Side-chain substitutions in a minibinder against a Brachyspira DUF4253 protein

The starting design is a 65-residue minibinder that rests two helices and its N-terminal loop against a DUF4253 domain-containing protein from Brachyspira. All structures and binding changes here are computed, not measured.

Target sequence: MNENIKFITDFLKCDYEILEGGLEDDTKIMECYKEHLEKGKKEGYTPLIIIPTDILTEAIEMFLEDNDAEIEDSKKLINEYIEKSKEVDYKDYLHQNIEDIYDDKEYIEEIKKSFNAPIVEGFEVIDSFASYYDYTLDNPVTVDLILAKIPTVNPYELACYIPMGGFNDCPNPETQAAIFKYWYEKYNAYPAVVGYDTWELWVEKQPQTEEEARELAIEHYYFCFDRVDQSGEDYDHGKLAGTLLKSDVWYFWWD

Starting design: MYKEFLEGYLGGQIKSRKRYAEELEEIAEDIEKNGLTKENYQKYLDAMEDKILRLLFRIYVKKLQ

Computed backbone of the complex, before any changes:
Amino acid sequence: MNENIKFITDFLKCDYEILEGGLEDDTKIMECYKEHLEKGKKEGYTPLIIIPTDILTEAIEMFLEDNDAEIEDSKKLINEYIEKSKEVDYKDYLHQNIEDIYDDKEYIEEIKKSFNAPIVEGFEVIDSFASYYDYTLDNPVTVDLILAKIPTVNPYELACYIPMGGFNDCPNPETQAAIFKYWYEKYNAYPAVVGYDTWELWVEKQPQTEEEARELAIEHYYFCFDRVDQSGEDYDHGKLAGTLLKSDVWYFWWD
Amino acid sequence: MYKEFLEGYLGGQIKSRKRYAEELEEIAEDIEKNGLTKENYQKYLDAMEDKILRLLFRIYVKKLQ
């Protein structure tokens, strides 16, 4: 068994399956995820696909160290962070004023202009996961993945089960959980794939209007600036909103 | 596949990994010259504000052993 898989599954202390790598695409992975999502609703778990890397393992080790905890105490620690998340107001993150983040007047106006950019309906529909691809390879799904059966029916708690984050602009786990709770209640968004620097969510309810999609795109930006700022030379919030109107997957990567 | 998203956004991930590798390489060269001691290990670690770089450095040190 891969050392990272062993460590992460020992930390989680729950049932899991291994999704073998060496795949040309993720069709089998998507089918497996969807089957477990439905099964878990009946049996009391939520599936989570975990990309088991050295960096993620080390981040979890550091998380334990920072909390003066041993891996044997992981379930207690996870529950403590779930409780912390209940004290977080998602609006402090998602409904900020851009003037409070930047000082450059011209840059602020550029961002506000982007917030109001024309919506490009169906710009790039995202309907499959992407974080576990290495696009430099012929078989880009190269590594074995963990499909963990997380023992909760509250999908937003998954942010505390794999406690990535707290680097650069990536929020800490309790903030992620509070944000994910808000999006779960509004969009049936399920945190689905996690890596040391990525989250993907499976989304069952898309925004119903262009105005709602624009608001969601702004929320995406405040959660993850890189989702817009690193998405290409002429990418803007209108393109993001257009994507969100039709997409089954929300993809986040933090630099 | 989502061509524009994939080429732009995932391209950023590749650049980010290269940048971290270059930063770590400088530290590794210093360690090859001066050796790794308990004092300089902690000094490097404490000077790193970037959490990803800290994680990569910790991994590097574990592999030296």
């Amino acid at each position: 068994m891969n050392e990272n898989i062993k460590f992460i599954t020992d930390f989680l202390k729950c049932d899991y399956e291994i999704l073998e790598g060496g795949l040309e695409d993720d069709t089998k992975i998507m089918e497996c995820y969807k089957e477990h999502l439905e099964k878990g609703k009946k049996e009391g778990y939520t599936p989570l696909i975990i990309i088991p890397t050295d960096i993620l393992t080390e981040a979890i080790e550091m998380f334990l160290e920072d909390n003066d905890a041993e891996i044997e105490d992981s379930k207690k620690l996870i529950n403590e962070y779930i409780e912390k998340s209940k004290e977080v107001d998602y609006k402090d993150y998602l409904h900020q004023n851009i003037e409070d983040i930047y000082d450059d007047k011209e840059y602020i106006e550029e961002i506000k202009k982007s917030f109001n950019a024309p919506i490009v309906e169906g710009f790039e529909v995202i309907d499959s996961f992407a974080s576990y691809y290495d696009y430099t390879l012929d078989n880009p799904v190269t590594v074995d993945l963990i499909l963990a059966k997380i023992p909760t029916v509250n999908p937003y708690e998954l942010a505390c089960y794999i406690p990535m984050g707290g680097f650069n602009d990536c929020p800490n786990p309790e903030t992620q959980a509070a944000i994910f709770k808000y999006w779960y209640e509004k969009y049936n968004a399920y945190p689905a794939v996690v890596g040391y620097d990525t989250w993907e969510l499976w989304v069952e309810k898309q925004p119903q209007t262009e105005e709602e999609a624009r608001e969601l795109a702004i929320e995406h930006y405040y959660f993850c600036f890189d989702r817009v700022d690193q998405s290409g030379e002429d990418y803007d919030h209108g393109k993001l909103a257009g994507t969100l109107l039709k997409s089954d997957v929300w993809y986040f990567w933090w630099d | 596949m989502y061509k524009e998203f994939l080429e732009g956004y995932l391209g950023g991930q590749i650049k980010s990994r290269k940048r971290y590798a270059e930063e770590l390489e400088e530290i590794a060269e210093d360690i090859e010259k001066n050796g790794l001691t308990k004092e300089n290990y902690q000094k490097y670690l404490d000077a790193m504000e970037d959490k990803i770089l800290r994680l990569l450095f910790r991994i590097y040190v574990k592999k030296l052993q």

The binder's first helix sets Tyr9, Leu10 and Gln13 against an aromatic patch formed by target Tyr135, Tyr251 and Trp253. Its third helix covers hydrophobic target residues Ile55, Met62 and Phe167 and pairs basic side chains with nearby acids. Each variant is made from the best design so far, called the reference, and compared with it.

Problem: Lys3→Glu + Asp50→Leu + Lys51→Arg alters two loop positions and the third helix. Binder Lys3 has no steady partner, Asp50 grazes target Asn168, and Lys51 meets target Met62, Phe167 and the Gly165 backbone. Is this variant a poorer binder?

Solution: Yes, it is predicted to be far poorer. It cannot be placed reliably on the target, so no contacts reveal which substitution is responsible.

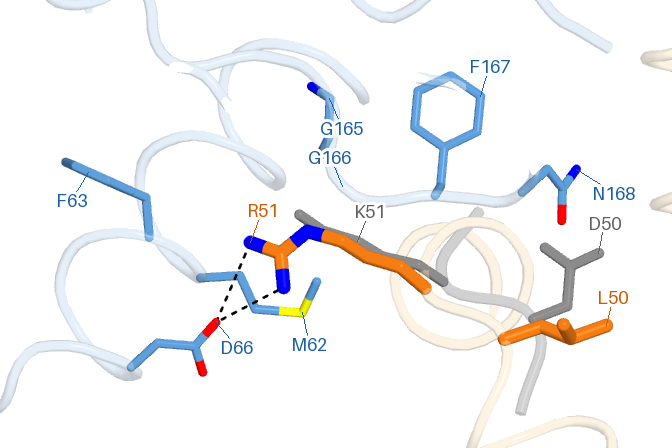
Lys51→Arg and Asp50→Leu near target Met62, Phe167 and Asn168, with old side chains gray, new ones orange and target residues blue. Each close-up shows one of several predicted models, with close polar atoms joined by dashes; the discussion ignores those that don't recur across predictions.

Problem: Binder Gln13 hydrogen-bonds to target Tyr251, Arg58 pairs with target Glu58 and Glu65, and Ile59 rests against target Asp54, Ile55 and Glu58. Does Gln13→Ile + Arg58→Asn + Ile59→Phe make the binder stickier?

Solution: No, it is modelled as much less sticky, with no dependable pose. Removing a hydrogen bond and two salt bridges together may contribute.

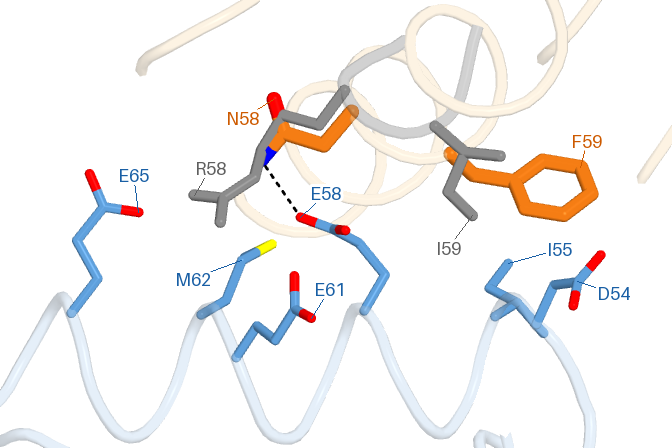
Arg58→Asn and Ile59→Phe near target Ile55, Glu58 and Glu65.

Problem: Tyr20, on the binder's first helix, only brushes target Asn168. Can I order Tyr20→Lys without worrying about losing binding?

Solution: Yes, predicted binding improves greatly, and this becomes the reference. Lys20 forms a salt bridge with target Asp255, probably putting an underused position to work. Binder Arg17 also gains contact with target Tyr196, and binder Asp50 hydrogen-bonds to target Asn168.

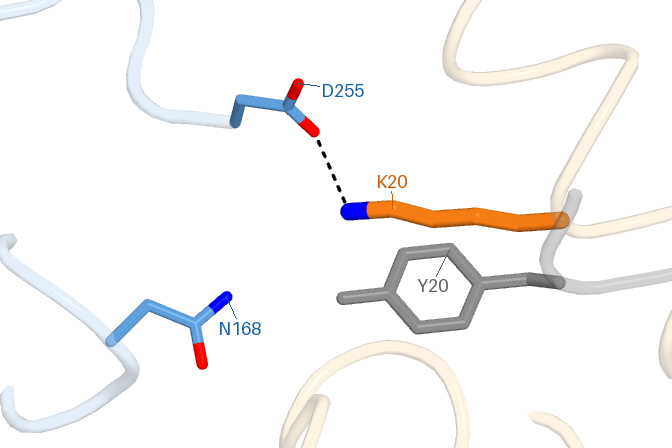
Tyr20→Lys near target Asn168 and Asp255.

Problem: Binder Tyr9 nestles among target Arg227, Tyr251, Trp253 and their neighbours, Lys51 touches target Phe167, and Lys62 pairs with target Glu58 and Glu61. Is Tyr9→Asp + Lys51→Ile + Lys62→Asn a poorer binder than the reference?

Solution: Yes, far poorer in the prediction. The pose shifts: Asp9 pairs with target Arg227 and Ile51 meets target Met62 and Phe167, but Asn62 has no steady partner. Lost aromatic packing and lysine salt bridges probably outweigh the gains.

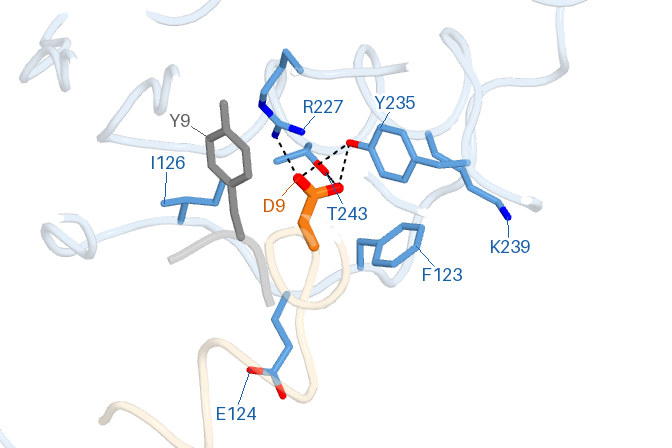
Tyr9→Asp near target Arg227, Tyr235 and Thr243.

Problem: Leu55, on the binder's third helix, fits against target Ile55, Glu58, Ala59 and Met62. Does Leu55→Gln make the binder stickier?

Solution: No, it is computed to be less sticky. Gln55 loses target Ala59, and binder Tyr9 loses its hydrogen bond to the target Trp253 backbone. A polar amide likely suits this largely hydrophobic patch less well.

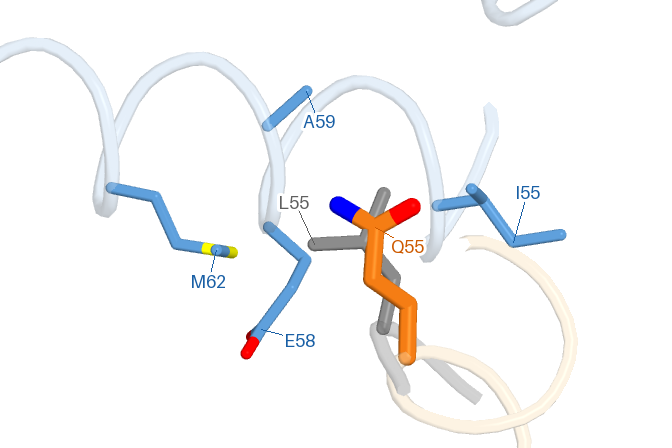
Leu55→Gln near target Ile55, Ala59 and Met62.

Problem: One turn along, binder Ile59 lies against target Asp54, Ile55 and Glu58. Can I order Ile59→Val without losing binding?

Solution: Yes, binding is expected to hold steady, though the reference stays unchanged. Valine reaches the same three residues, so the extra methyl group seems dispensable.

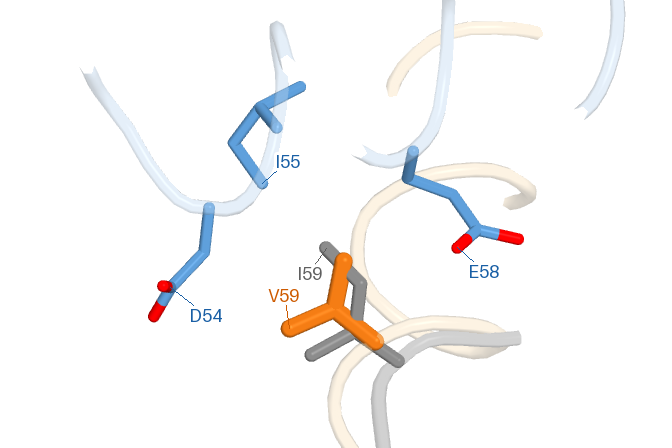
Ile59→Val near target Asp54, Ile55 and Glu58.

Problem: Binder Glu49 skims target Asn168, Ile52 sits against target Phe167 and Tyr196, and Arg58 bridges target Glu58 and Glu65. Is Glu49→Ala + Ile52→Val + Arg58→Trp a poorer binder?

Solution: Yes, predicted binding is much poorer, and no reliable pose emerges. Tryptophan cannot replace arginine's charge pairs, a plausible cause that this variant does not isolate.

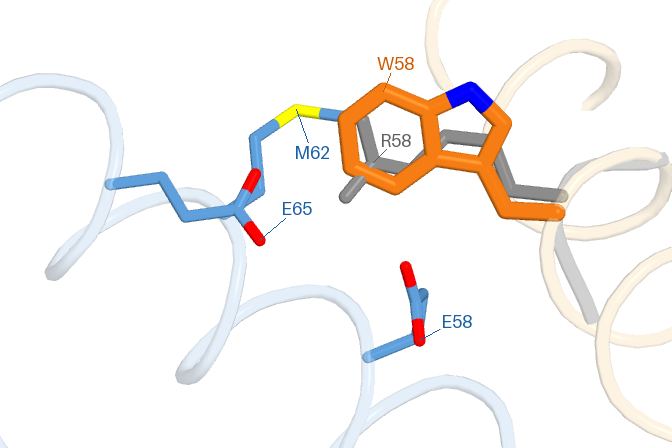
Arg58→Trp near target Glu58, Met62 and Glu65.

Problem: In the reference's N-terminal loop, Lys3 makes a backbone hydrogen bond to target Glu124. Does Lys3→Gly make the binder stickier?

Solution: No, it is modelled as about equally sticky and is not kept. Gly3 only grazes target Glu124, suggesting that this position contributes little.

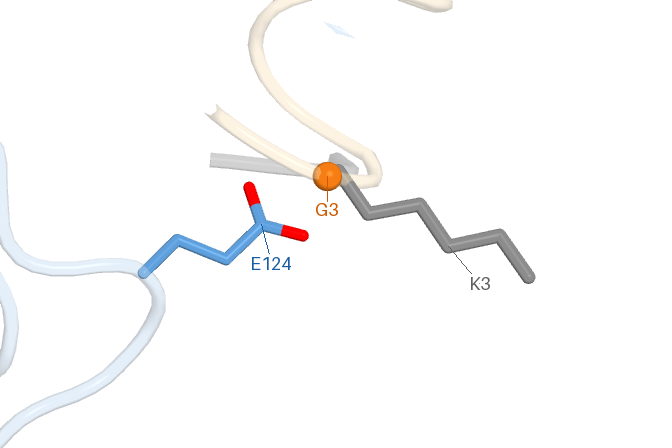
Lys3→Gly near target Glu124.

Problem: Binder Tyr9 and Gln13 both engage target Tyr251 and Trp253, while binder Lys63 pairs with target Asp54. Is Tyr9→Glu + Gln13→Ile + Lys63→Arg safe to order?

Solution: No, binding is predicted to drop. Arg63 keeps the salt bridge, and Glu9 gains one with target Arg227. However, Glu9 loses target Trp253 and Ile13 cannot hydrogen-bond to target Tyr251, which probably loosens the first helix.

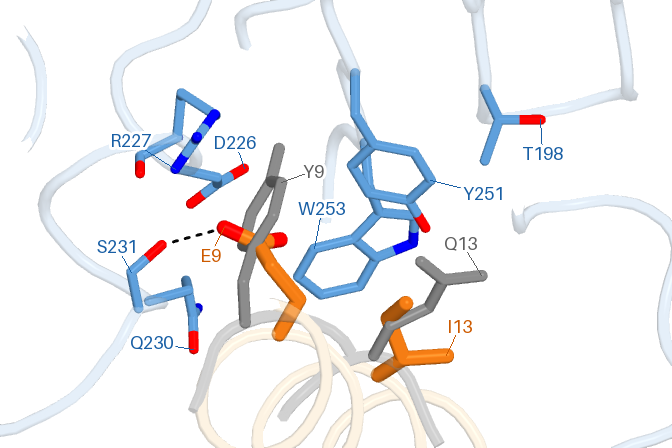
Tyr9→Glu and Gln13→Ile near target Arg227, Tyr251 and Trp253.

Problem: Binder Asp30, on the first helix, has no steady target contact, while Leu56 and Ile59 both touch target Ile55. Is Asp30→Ser + Leu56→Met + Ile59→Val a poorer binder?

Solution: No, it is predicted to bind better and becomes the reference. Met56 retains target Ile55, Val59 touches only target Asp54 and Glu58, and Ser30 remains unengaged. These contacts do not explain the gain, and Ile59→Val alone makes little difference.

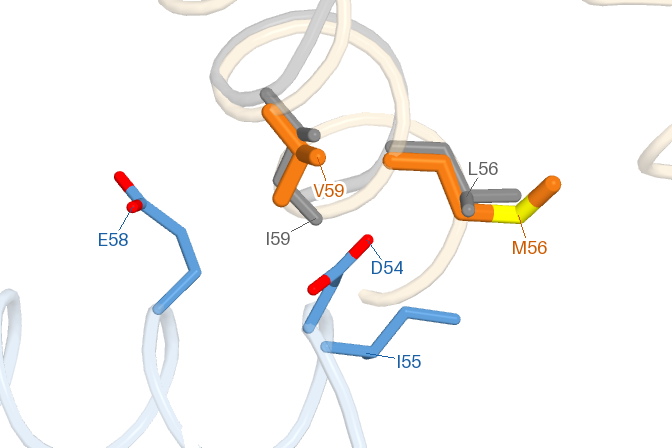
Leu56→Met and Ile59→Val near target Asp54, Ile55 and Glu58.

Problem: Ile14, on the binder's first helix, leans on target Tyr135. Does Ile14→Trp make the binder stickier?

Solution: No, it is computed to be far less sticky. The pose moves, Trp14 finds no steady partner, and binder Tyr9 and Leu10 both lose target Tyr251. The indole is probably too bulky for this spot.

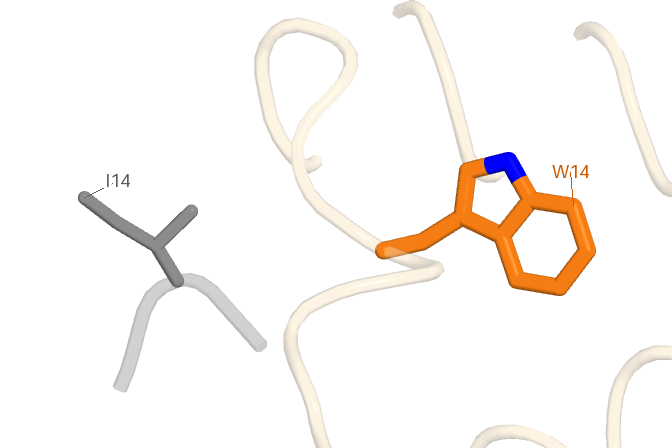
Ile14→Trp, with no target residue close enough to draw.

Problem: Phe5, in the binder's N-terminal loop, rests on target Ile126. Can I order Phe5→Gln without losing binding?

Solution: Yes, predicted binding holds steady, but the substitution is not carried forward. Gln5 lies against target Glu124 instead, suggesting that the loop can exchange one contact for another.

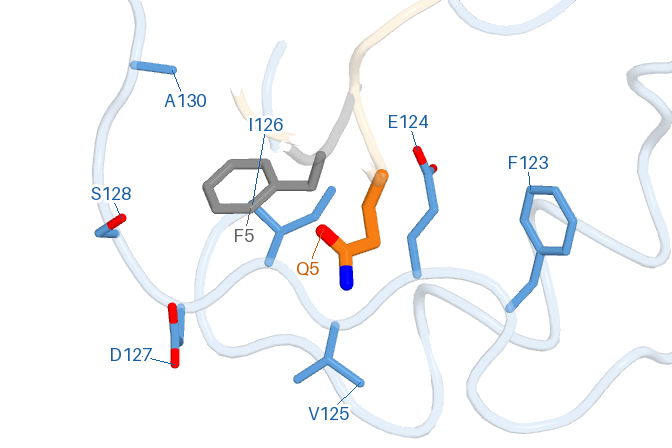
Phe5→Gln near target Glu124 and Ile126.

Problem: Binder Tyr9 contacts target Asp226, Arg227, Gln230, Ser231, Tyr251 and Trp253, hydrogen-bonding to the backbone of the last. Is the Tyr9→Arg variant a poorer binder?

Solution: No, it is predicted to be equivalent, and the reference keeps tyrosine. Arg9 lies along target Ile126 and Tyr251 and forms a salt bridge with target Glu124, which may compensate for the missing ring.

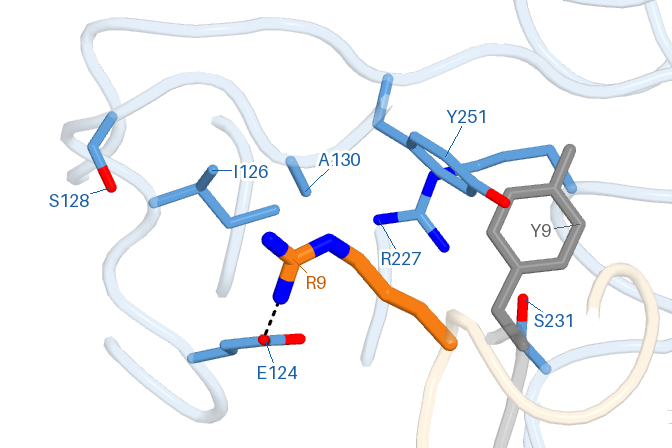
Tyr9→Arg near target Glu124, Ile126 and Tyr251.

Problem: Binder Lys51 rests on target Phe167 and hydrogen-bonds to the target Gly166 backbone. Does Lys51→Gln make the binder stickier?

Solution: No, modelled binding is about the same, so the reference stands. Gln51 keeps the Phe167 contact and hydrogen-bonds with target Asn168 instead, so a positive charge appears unnecessary here.

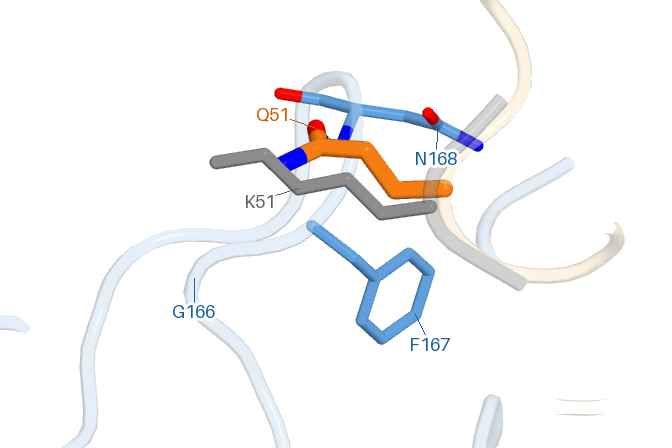
Lys51→Gln near target Gly166, Phe167 and Asn168.

Problem: Binder Lys51 touches target Phe167, while Arg58 and Lys62 between them pair with target Glu58, Glu61 and Glu65. Can I safely order Lys51→Tyr + Arg58→Ile + Lys62→Gly?

Solution: No, binding is expected to fall sharply, and the variant's placement is uncertain. Stripping the positive charges that face these glutamates is a likely cause, though the new tyrosine may also matter.

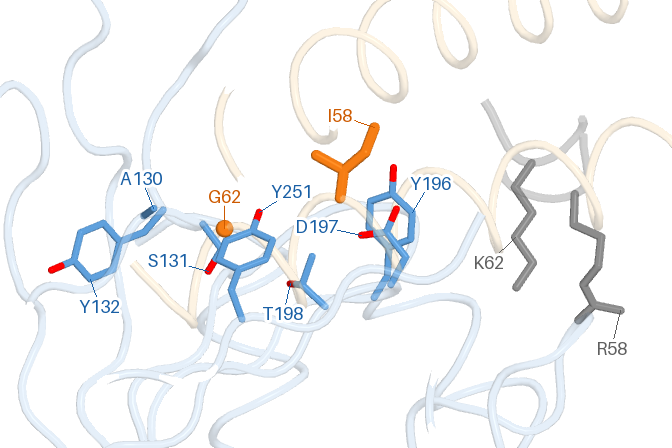
Arg58→Ile and Lys62→Gly overlaid on the reference pose, with target Tyr196, Asp197 and Tyr251 among the residues drawn.

Problem: Tyr9→Gln replaces the binder ring that sits among target Arg227, Tyr251 and Trp253. Is this variant a poorer binder?

Solution: Yes, predicted binding is poorer. Gln9 retains only target Tyr251. It apparently offers neither tyrosine's broad packing nor arginine's compensating salt bridge to target Glu124.

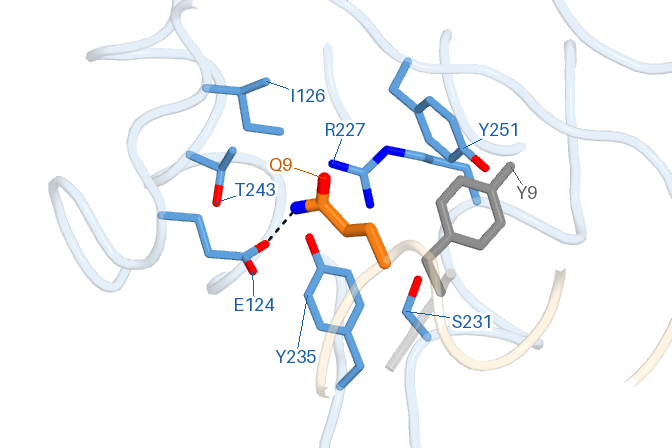
Tyr9→Gln near target Glu124, Arg227 and Tyr251.

Problem: Binder Gly8 brushes target Gln230 and Ser231, Arg17 hydrogen-bonds to target Tyr196 and pairs with target Asp197, and Met56 touches target Ile55. Does Gly8→Arg + Arg17→Asp + Met56→Trp make the binder stickier?

Solution: No, it is computed to be much less sticky. In a shifted pose, Trp56 reaches target Ile55 and Tyr196, but Arg8 and Asp17 lack steady partners. Repulsion between Asp17 and target Asp197, or the added bulk, may displace the first helix.

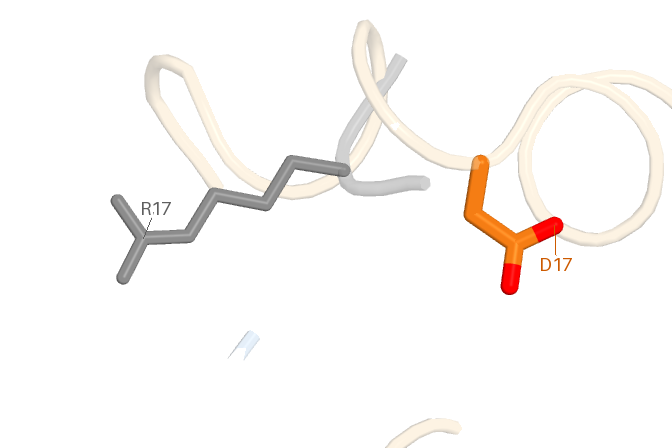
Arg17→Asp, with no target residue near enough to show.

Problem: Binder Leu6 touches target Glu124, Ile126 and Tyr251, Leu55 covers the patch around target Ala59, and Arg58 pairs with target Glu58 and Glu65. Can I order Leu6→Glu + Leu55→Ala + Arg58→Glu without losing binding?

Solution: No, predicted binding drops. The binder shifts, its Glu6 has no steady contact, and its Ala55 and Glu58 hardly reach the target. Reduced hydrophobic packing and acids facing acids probably both contribute.

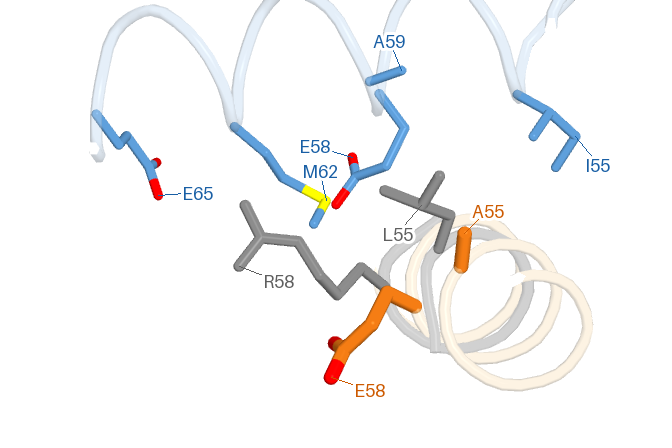
Leu55→Ala and Arg58→Glu near target Ile55, Glu58 and Glu65.

The best design carries Tyr20→Lys + Asp30→Ser + Leu56→Met + Ile59→Val. It is predicted to bind far better than the start, with a confidently modelled interface.

Final design: MYKEFLEGYLGGQIKSRKRKAEELEEIAESIEKNGLTKENYQKYLDAMEDKILRLMFRVYVKKLQ

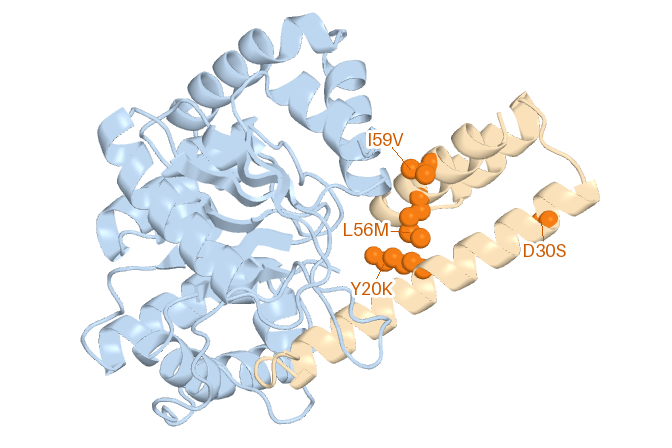
The final complex, with the target pale blue, the binder pale orange and side chains that differ from the start as orange spheres.

The predictions favor a binder that covers this target's hydrophobic patches and meets its acids with positive charges. Binder Lys20, opposite target Asp255, is the clearest single gain. Binder Arg17, Arg58, Lys62 and Lys63 also pair with acids, although they are changed only in combinations. For packing, the predictions favor leucine at binder position 55, a modest hydrophobic side chain such as isoleucine at 14, and tyrosine at 9, where arginine does about as well. Binder positions 3, 5, 51 and 59 tolerate glycine, glutamine, glutamine and valine, respectively.

The predictions disfavor glutamine at binder positions 9 and 55 and tryptophan at 14. On the less direct evidence of combined substitutions, they also disfavor acids at 9 and 17, isoleucine at 13, and losing the positive charges at 58 and 62.